Substitutions in a minibinder against a polymerase nucleotidyl transferase domain-containing protein

The target was a polymerase nucleotidyl transferase domain-containing protein from Nitrobacteraceae.

Target sequence: MDKVVTIAERDAREAARRRSAADAIIAKLKAFAISRGGRFLVFGSAAVDAMSSESDLDVVVDFPSDREGEAVDFVEDLSRIHDLPVDYYLRSLASERFLARIANEAVTLS

Starting minibinder sequence: QNFTPEEIVGLARKLYPEFLAHARRNPPRERVREEGEELQLYRFLRALGYRHDTIMRIIQAVREMLQ

The predicted pose of the binder on its target:
């Protein structure tokens, strides 16, 4: 180890890793939604291309009741596989106020 | 997680007060409060290890308790 990495360099590397992980997760979520007849809504920093070294991926799960559980499990699996925390929000349990707040920035995956 | 309807009601009666106590000790931020209580309850039960379908049954039982 011949070179000291600055805090800023470490943060920049982690932000890039998180963006790349988010992109990989998003691609797989889109394929799953197409295959299983539902949708995900990505919002927050990932949706506005503003992920930092501390950003999580924010996802609404909007699937019929008979597939909603599989969709949640899939999101959790992808979070583990790509080492990126995913905060997910079930459409079936979300308030209309919350959904209205994110509507302008949300990116639909279907 | 194969629970009878009676067991689900029992879980709802036990765990909903525990959820409320947990929320009192750890008050949600305004952003989290706007998500709705049921999402917060879902996350609480998920953290305890319950599977999705069991959690949805528990939430339905809580809804009926509160009617």
């Amino acid at each position: 180890m011949d070179k000291v990495v600055t805090i800023a360099e470490r943060d920049a590397r982690e932000a890039a890793r998180r963006r790349s992980a988010a992109d990989a997760i998003i691609a797989k979520l889109k394929a799953f939604a197409i295959s299983r007849g539902g949708r995900f809504l990505v919002f927050g920093s990932a949706a506005v291309d503003a992920m930092s070294s501390e950003s999580d991926l924010d996802v609404v799960v909007d699937f019929p009741s008979d597939r909603e559980g599989e969709a949640v499990d899939f999101v959790e699996d992808l979070s583990r596989i790509h080492d990126l925390p995913v905060d997910y929000y079930l459409r079936s349990l979300a308030s209309e106020r919350f959904l209205a707040r994110i509507a302008n920035e949300a990116v639909t995956l279907s | 997680q194969n629970f009878t309807p009676e067991e689900i009601v029992g879980l709802a009666r036990k765990l909903y007060p525990e959820f409320l106590a947990h929320a009192r000790r750890n008050p949600p931020r305004e952003r989290v409060r706007e998500e709705g209580e049921e999402l917060q309850l879902y996350r609480f039960l998920r953290a305890l290890g319950y599977r999705h379908d069991t959690i949805m049954r528990i939430i339905q039982a809580v809804r009926e308790m509160l009617q």

All structures and binding effects described here were predicted by a model, and none was measured experimentally.

The first mutant combined p.Arg29Lys and p.Arg43Leu. Binder Arg29, in a loop, had no persistent target contact, while Arg43, in helix 3, hydrogen-bonded to the backbone of target Tyr88 and lay against Tyr89. The pair was predicted to be beneficial and became the working design. Lys29 remained unengaged, Leu43 rested on target Tyr88, and binder Leu39 lost contact with target Leu93. A nonpolar side chain may have suited this aromatic surface better, although neither mutation was tested alone.

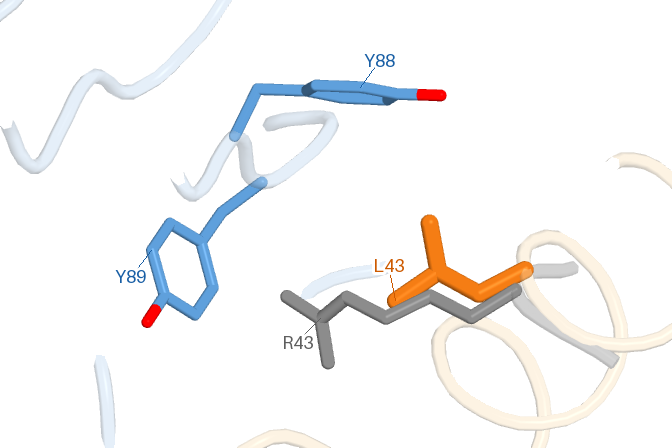
The p.Arg43Leu mutation beside target Tyr88 and Tyr89, with the old side chain gray, the new one orange and target residues blue. Each close-up shows one of several predicted models, with close polar atoms joined by dashes; some don't hold up in repeat predictions, and the text doesn't count them.

In p.Tyr42Ala, a methyl group replaced a helix 3 aromatic side chain that lay across target Tyr88, Leu90 and Leu93. Predicted binding was greatly reduced, and the mutation was dropped. Ala42 only grazed target Leu93, and binder Leu43 lost its contact with target Tyr88, although Arg31 gained a backbone hydrogen bond to target Arg101. Alanine was probably too small to cover this hydrophobic patch.

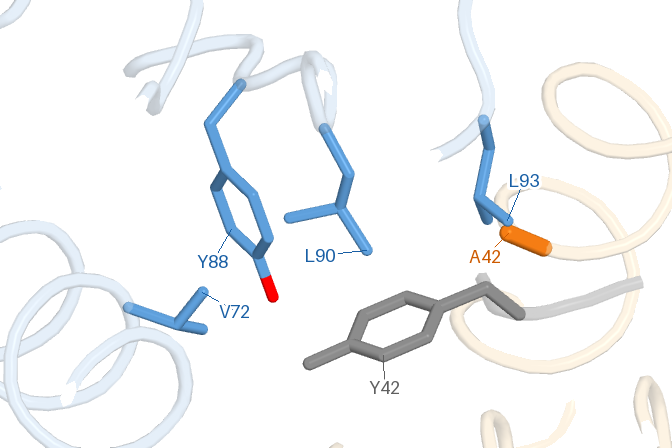
The p.Tyr42Ala mutation with target Val72, Tyr88, Leu90 and Leu93.

The next mutant paired p.Tyr42Val, at the same patch, with p.Met56Ala, which shortened a helix 4 residue touching target Leu93. It was far less likely to bind, by the model, and was set aside. No reliable arrangement of the complex emerged, so its contacts could not be read. Loss of nonpolar bulk around target Leu93 was a plausible cause, with each mutation's share unknown.

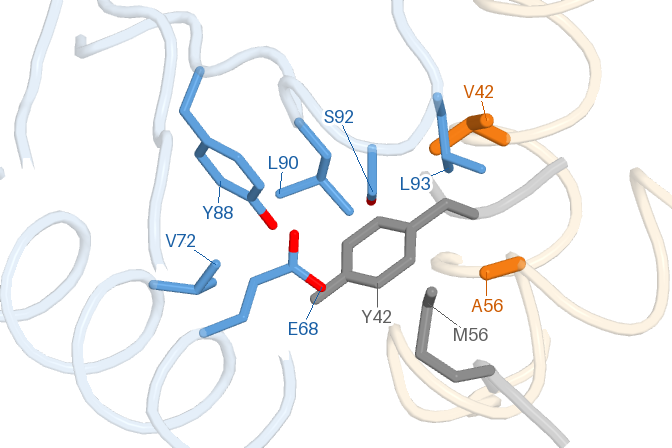
The p.Tyr42Val and p.Met56Ala mutations with nearby target residues, including Tyr88, Leu90 and Leu93.

The mutations p.Glu35Gln and p.Leu39Asn placed amides at two binder positions that touched target Tyr89. Glu35, in helix 2, also met target Phe98 and shared a backbone-to-backbone hydrogen bond with Ser95. The combination was predicted to be neutral and was not retained. Gln35 reproduced the glutamate's contacts, while Asn39, in helix 3, touched target Tyr89 and Leu93 and hydrogen-bonded to the backbone of Leu90. That bond may only have repaid the cost of removing an amide from water.

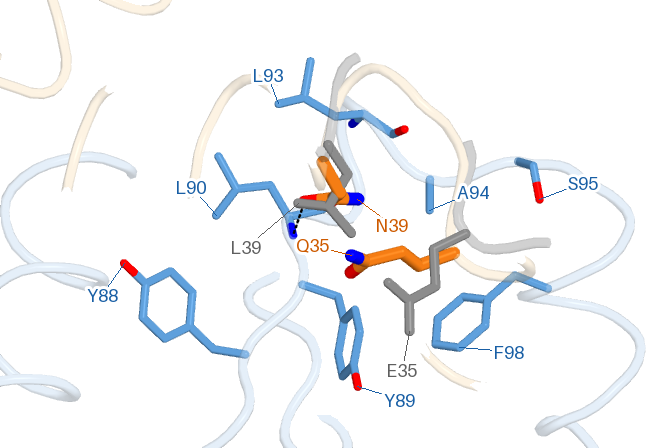
The p.Glu35Gln and p.Leu39Asn mutations among target residues including Tyr89, Leu90, Ser95 and Phe98.

Both p.Leu39Pro and p.Arg46Pro fell in binder helix 3, where Leu39 contacted target Tyr89 and Arg46 formed salt bridges with target Asp73 and Glu76. Together they were predicted to destabilize the complex severely and were discarded. The model could not place the binder with confidence. Proline lacks the backbone amide hydrogen that a helix uses, so the mutations probably distorted helix 3 besides removing contacting side chains.

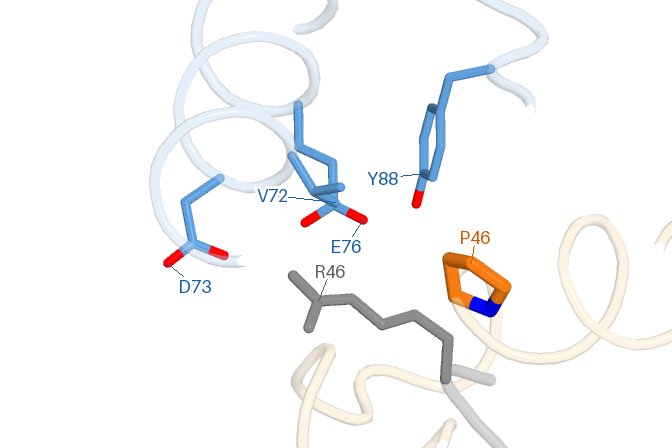
The p.Arg46Pro mutation with target Val72, Asp73, Glu76 and Tyr88.

The mutation p.Glu38Asn shortened and neutralized a helix 3 side chain resting on target Leu93. Predicted binding was essentially unchanged, and the working design stood. Asn38 kept that contact, which apparently did not require a charge. Elsewhere, binder Lys29 gained salt bridges to target Asp56 and Asp87, Glu35 reached target Ala94, and Ile59 left target Leu93, without net benefit.

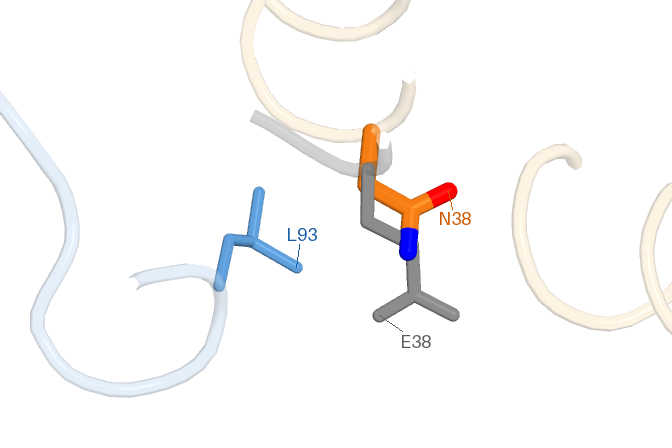
The p.Glu38Asn mutation beside target Leu93.

Next, p.Glu35Val was combined with p.Tyr42Phe. Binder Glu35 had contacted target Tyr89, Ser95 and Phe98, and Tyr42 had covered target Tyr88, Leu90 and Leu93. The pair was computed to be neither favorable nor unfavorable and was not adopted. Val35 touched target Tyr89, Ala94 and Phe98 but lacked the backbone bond to Ser95. Phe42 preserved the tyrosine's contacts, suggesting that the ring mattered more than its hydroxyl.

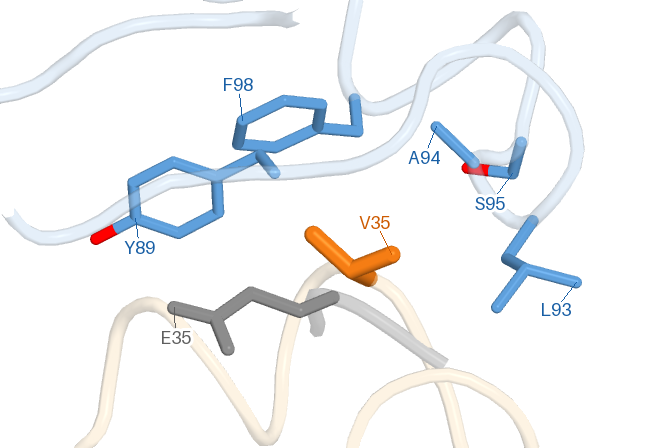
The p.Glu35Val mutation with target Tyr89, Leu93, Ala94, Ser95 and Phe98.

With p.Glu35Ala, the same glutamate beside target Tyr89, Ser95 and Phe98 was cut back to a methyl group. Predicted binding was improved, and Ala35 joined Lys29 and Leu43 in the working design. Alanine retained the aromatic contacts and the backbone hydrogen bond, while binder Lys29 formed salt bridges with target Asp56 and Asp87 and Tyr42 reached target Val72. A small residue may have let the binder settle more closely. Charge removal seemed an incomplete explanation, since glutamine and valine had brought no gain in their double mutants.

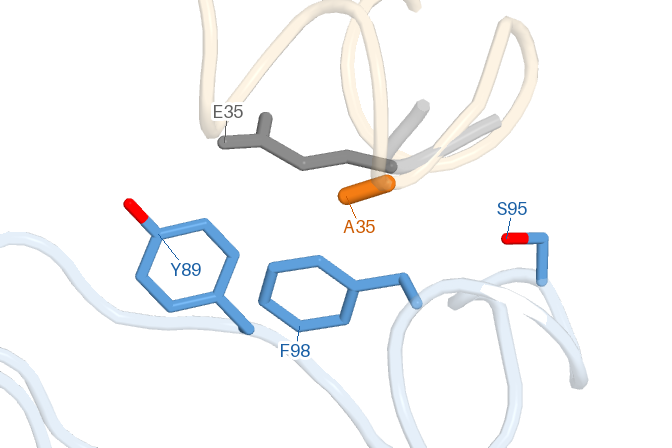
The p.Glu35Ala mutation with target Tyr89, Ser95 and Phe98.

The following mutant carried p.Tyr42Ile and p.Arg46Leu. Binder Tyr42 now spanned target Val72, Tyr88, Leu90 and Leu93, and Arg46 paired with target Asp73 and Glu76. The change was predicted to be strongly deleterious and was rejected. No dependable bound structure was obtained. Losing the ring and the salt bridges together offered a likely reason, but their effects could not be separated.

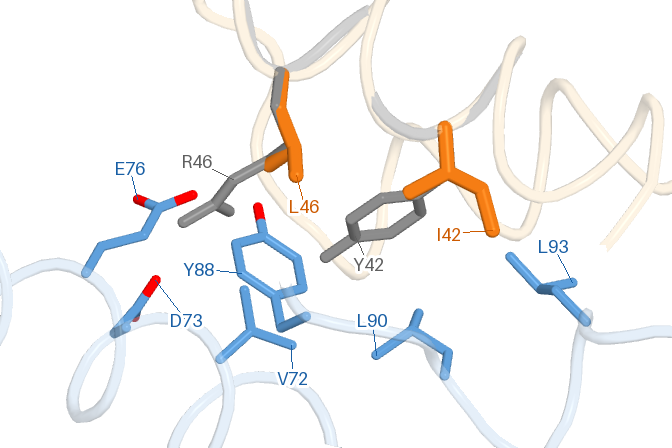
The p.Tyr42Ile and p.Arg46Leu mutant laid onto the working design's pose, with target Val72, Asp73, Glu76, Tyr88, Leu90 and Leu93.

In helix 2, p.Arg31Tyr accompanied p.Ala35Lys. Binder Arg31 had touched target Phe43 and Tyr89 and formed a salt bridge with Asp58, though it lay near the like charge of target Arg101. Ala35 had sat against target Tyr89 and Phe98. This mutant was computed to be highly unfavorable and was not kept. Tyr31 found no lasting partner, while Lys35 hydrogen-bonded to target Tyr89 and kept the Ser95 bond but lost Phe98. The salt bridges of binder Lys29 and the contact of Tyr42 with target Val72 also disappeared. Either the lost arginine contacts or crowding at position 35 could have been responsible.

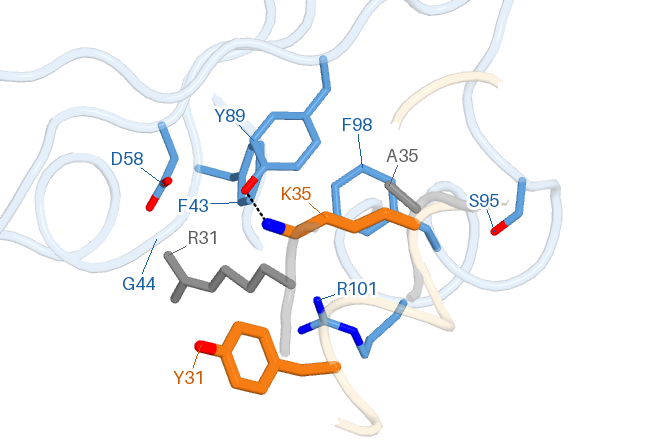
The p.Arg31Tyr and p.Ala35Lys mutations among target residues including Phe43, Asp58, Tyr89, Phe98 and Arg101.

The single mutation p.Tyr42Leu put an aliphatic side chain in place of the ring over target Val72, Tyr88, Leu90 and Leu93. It was predicted to destabilize the complex, so tyrosine stayed. Leu42 reached only target Leu90 and Leu93, and added contacts from binder Arg31 and Arg46 did not compensate. Hydrophobicity alone appeared insufficient, probably because spanning the patch required a broad ring.

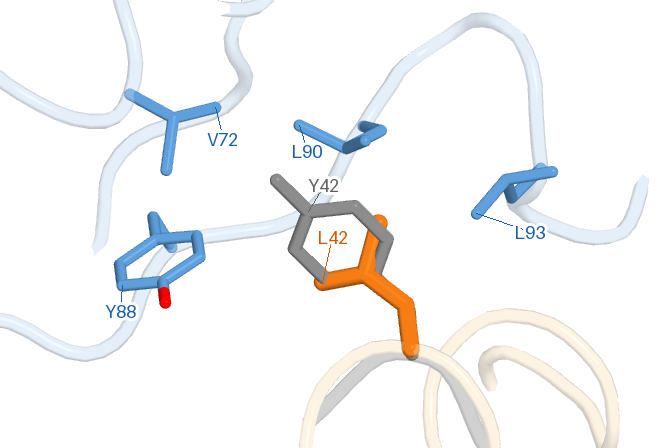
The p.Tyr42Leu mutation with target Val72, Tyr88, Leu90 and Leu93.

The mutation p.Arg51Ser altered a binder loop residue that had no regular partner on the target. It was predicted to be neutral and was not carried forward. Serine likewise stayed clear of the target, consistent with a position outside the interface.

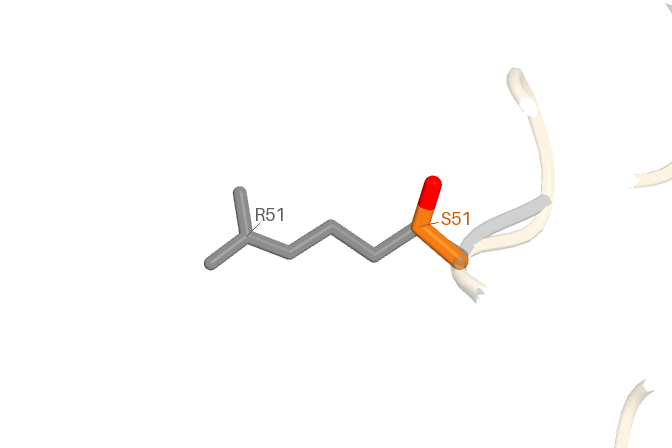
The p.Arg51Ser mutation, with no target residue near enough to be drawn.

In p.Leu39Phe, an aromatic ring replaced the binder leucine lying against target Tyr89 and Leu90. The mutant was about as likely to bind as the working design, by the model, and leucine was retained. Phe39 additionally reached target Tyr88, but binder Lys29 lost target Asp56 and Tyr42 lost target Val72. The gain and losses may have cancelled.

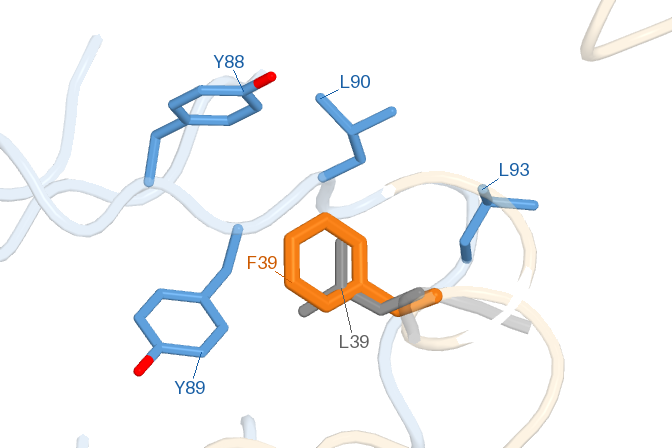
The p.Leu39Phe mutation with target Tyr88, Tyr89, Leu90 and Leu93.

The reversion p.Lys29Arg was made together with p.Val32Met. Binder Lys29 had paired with target Asp56 and Asp87, whereas Val32, in helix 2, only brushed target Tyr89. Predicted binding was unchanged, and neither mutation was kept. Arg29 made no persistent contact, Met32 settled against target Tyr89, and Arg31 reached target Phe98. Either the new packing offset the lost salt bridges, or those bridges contributed little.

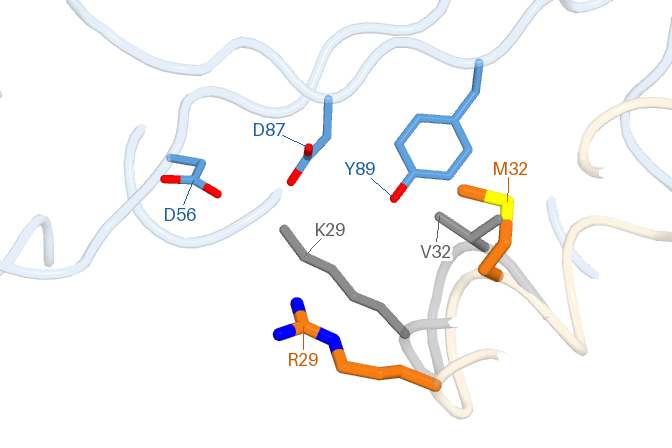
The p.Lys29Arg and p.Val32Met mutations with target Asp56, Asp87 and Tyr89.

The mutation p.Arg63Lys exchanged basic residues in helix 4, where arginine had skimmed target Ser92 and Leu93. Its computed effect was neutral, leaving the working design as it was. Lys63 had no sustained contact, suggesting a peripheral position. Elsewhere, binder Arg31 and Arg46 added packing against target Asp58 and Glu76, respectively, and Ile59 lost target Leu93.

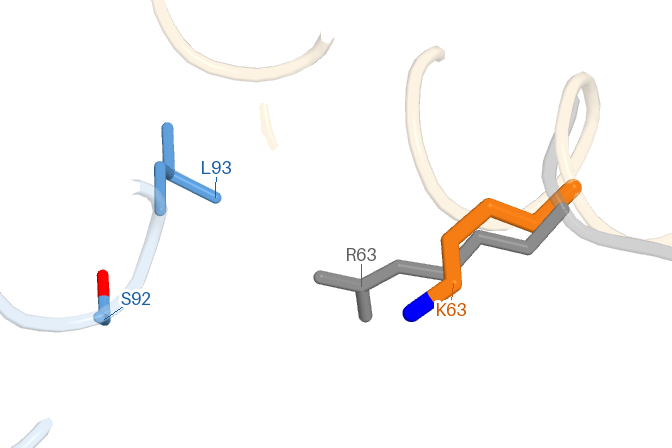
The p.Arg63Lys mutation beside target Ser92 and Leu93.

Another mutant joined p.Glu34Ala to p.Ile59His. Binder Glu34, in helix 2, had a salt bridge with target Arg101 and a backbone hydrogen bond to Ser95, and Ile59, in helix 4, touched target Leu93. The pair was predicted to be neutral and was not adopted. Ala34 kept the backbone bond, and His59 still met target Leu93. Binder Glu30 took over the pairing with target Arg101, which may have masked the loss of Glu34.

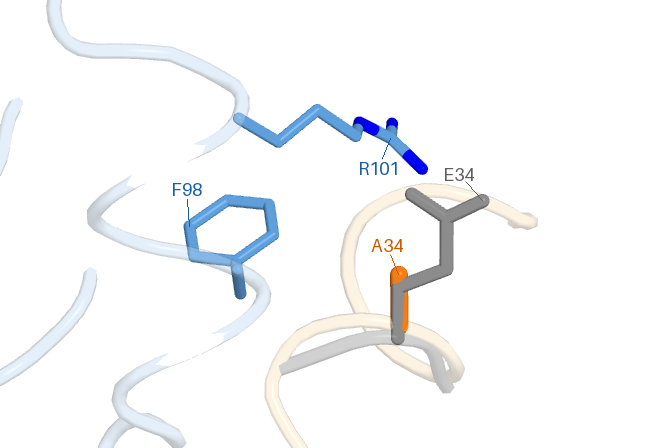
The p.Glu34Ala mutation with target Phe98 and Arg101.

With p.Arg46His, histidine replaced the binder arginine that bridged to target Asp73 and Glu76. The predicted stability of the complex stayed about the same, and arginine remained. His46 hydrogen-bonded to target Glu76, and binder Tyr42 lost target Val72. A hydrogen-bonding side chain therefore seemed sufficient beside this acidic patch.

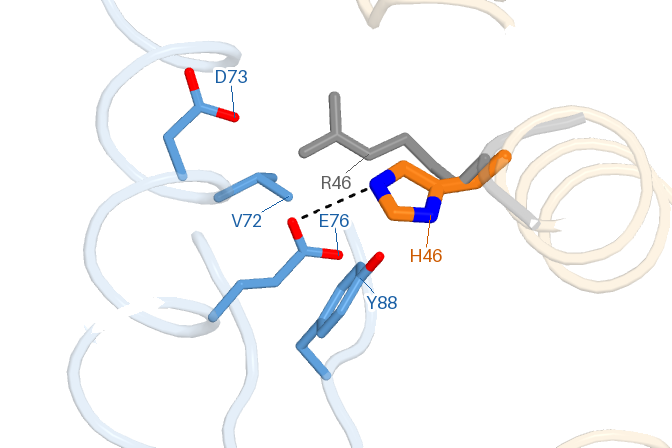
The p.Arg46His mutation with target Val72, Asp73, Glu76 and Tyr88.

The mutation p.Leu43Val shortened the binder side chain resting on target Tyr88. Predicted binding was unaltered, and the working design kept leucine. Val43 made only glancing contact with that tyrosine, which suggested that close packing at this position was not essential.

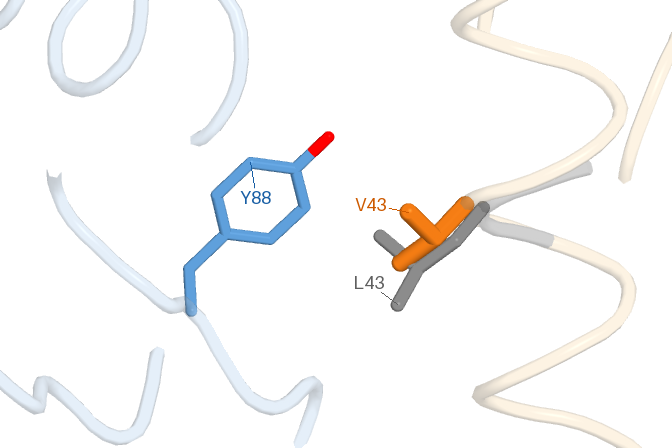
The p.Leu43Val mutation beside target Tyr88.

The mutations p.Gly10Ala and p.Leu39Gln were then combined. Binder Gly10, in helix 1, had no stable target contact, while Leu39 touched target Tyr89 and Leu90. The mutant was no more or less likely to bind, by the model, and was not retained. Ala10 stayed out of the interface. Gln39 lay against target Tyr89 and hydrogen-bonded to the backbone of Tyr88 and Leu90, so this strand appeared to accept polar bonds in exchange for nonpolar packing.

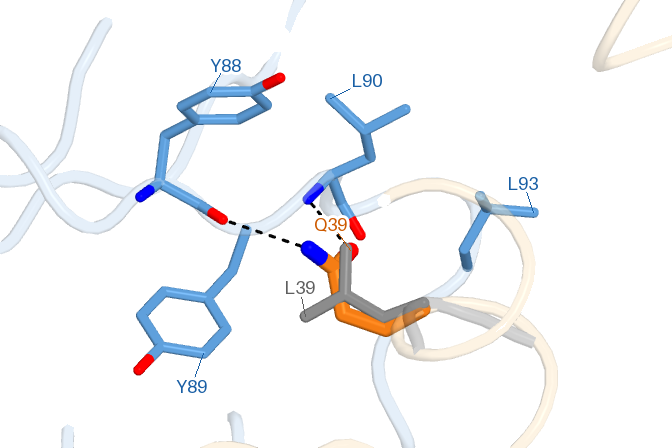
The p.Leu39Gln mutation with target Tyr88, Tyr89, Leu90 and Leu93.

The best design overall carried p.Arg29Lys, p.Glu35Ala and p.Arg43Leu. Its predicted binding was greatly improved over that of the starting design, and its interface was modelled with confidence.

Final sequence: QNFTPEEIVGLARKLYPEFLAHARRNPPKERVREAGEELQLYLFLRALGYRHDTIMRIIQAVREMLQ

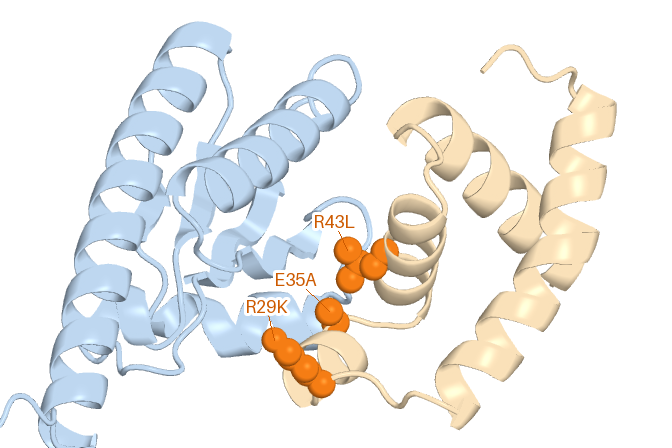
The whole final complex, with the target pale blue, the binder pale orange and side chains that differ from the start as orange spheres.

Taken together, the predictions favored a binder whose helices 2 and 3 covered the target surface from Tyr88 to Phe98. The clearest preference was for an aromatic ring at binder position 42, over target Val72, Tyr88, Leu90 and Leu93. Tyrosine served there, and phenylalanine was tolerated in a double mutant. Alanine was preferred at binder position 35, against target Tyr89 and Phe98 with its backbone bonded to Ser95. Leucine or valine suited position 43, although the gain over arginine was never separated from p.Arg29Lys.

Around this core, the model favored arginine or histidine at binder position 46, facing target Glu76, and supported keeping Arg31 near target Asp58, though that residue was changed only in a pair. Binder Met56 and Ile59 added nonpolar cover over target Leu93, and His52 hydrogen-bonded to target Glu68. Position 39 accepted leucine, phenylalanine or an amide, and the salt bridges of binder Lys29 and Glu34 were dispensable in mutants that gained other contacts. The predictions argued against small or aliphatic residues at position 42 and, on the evidence of double mutants, against prolines in helix 3 and lysine at position 35 combined with loss of Arg31.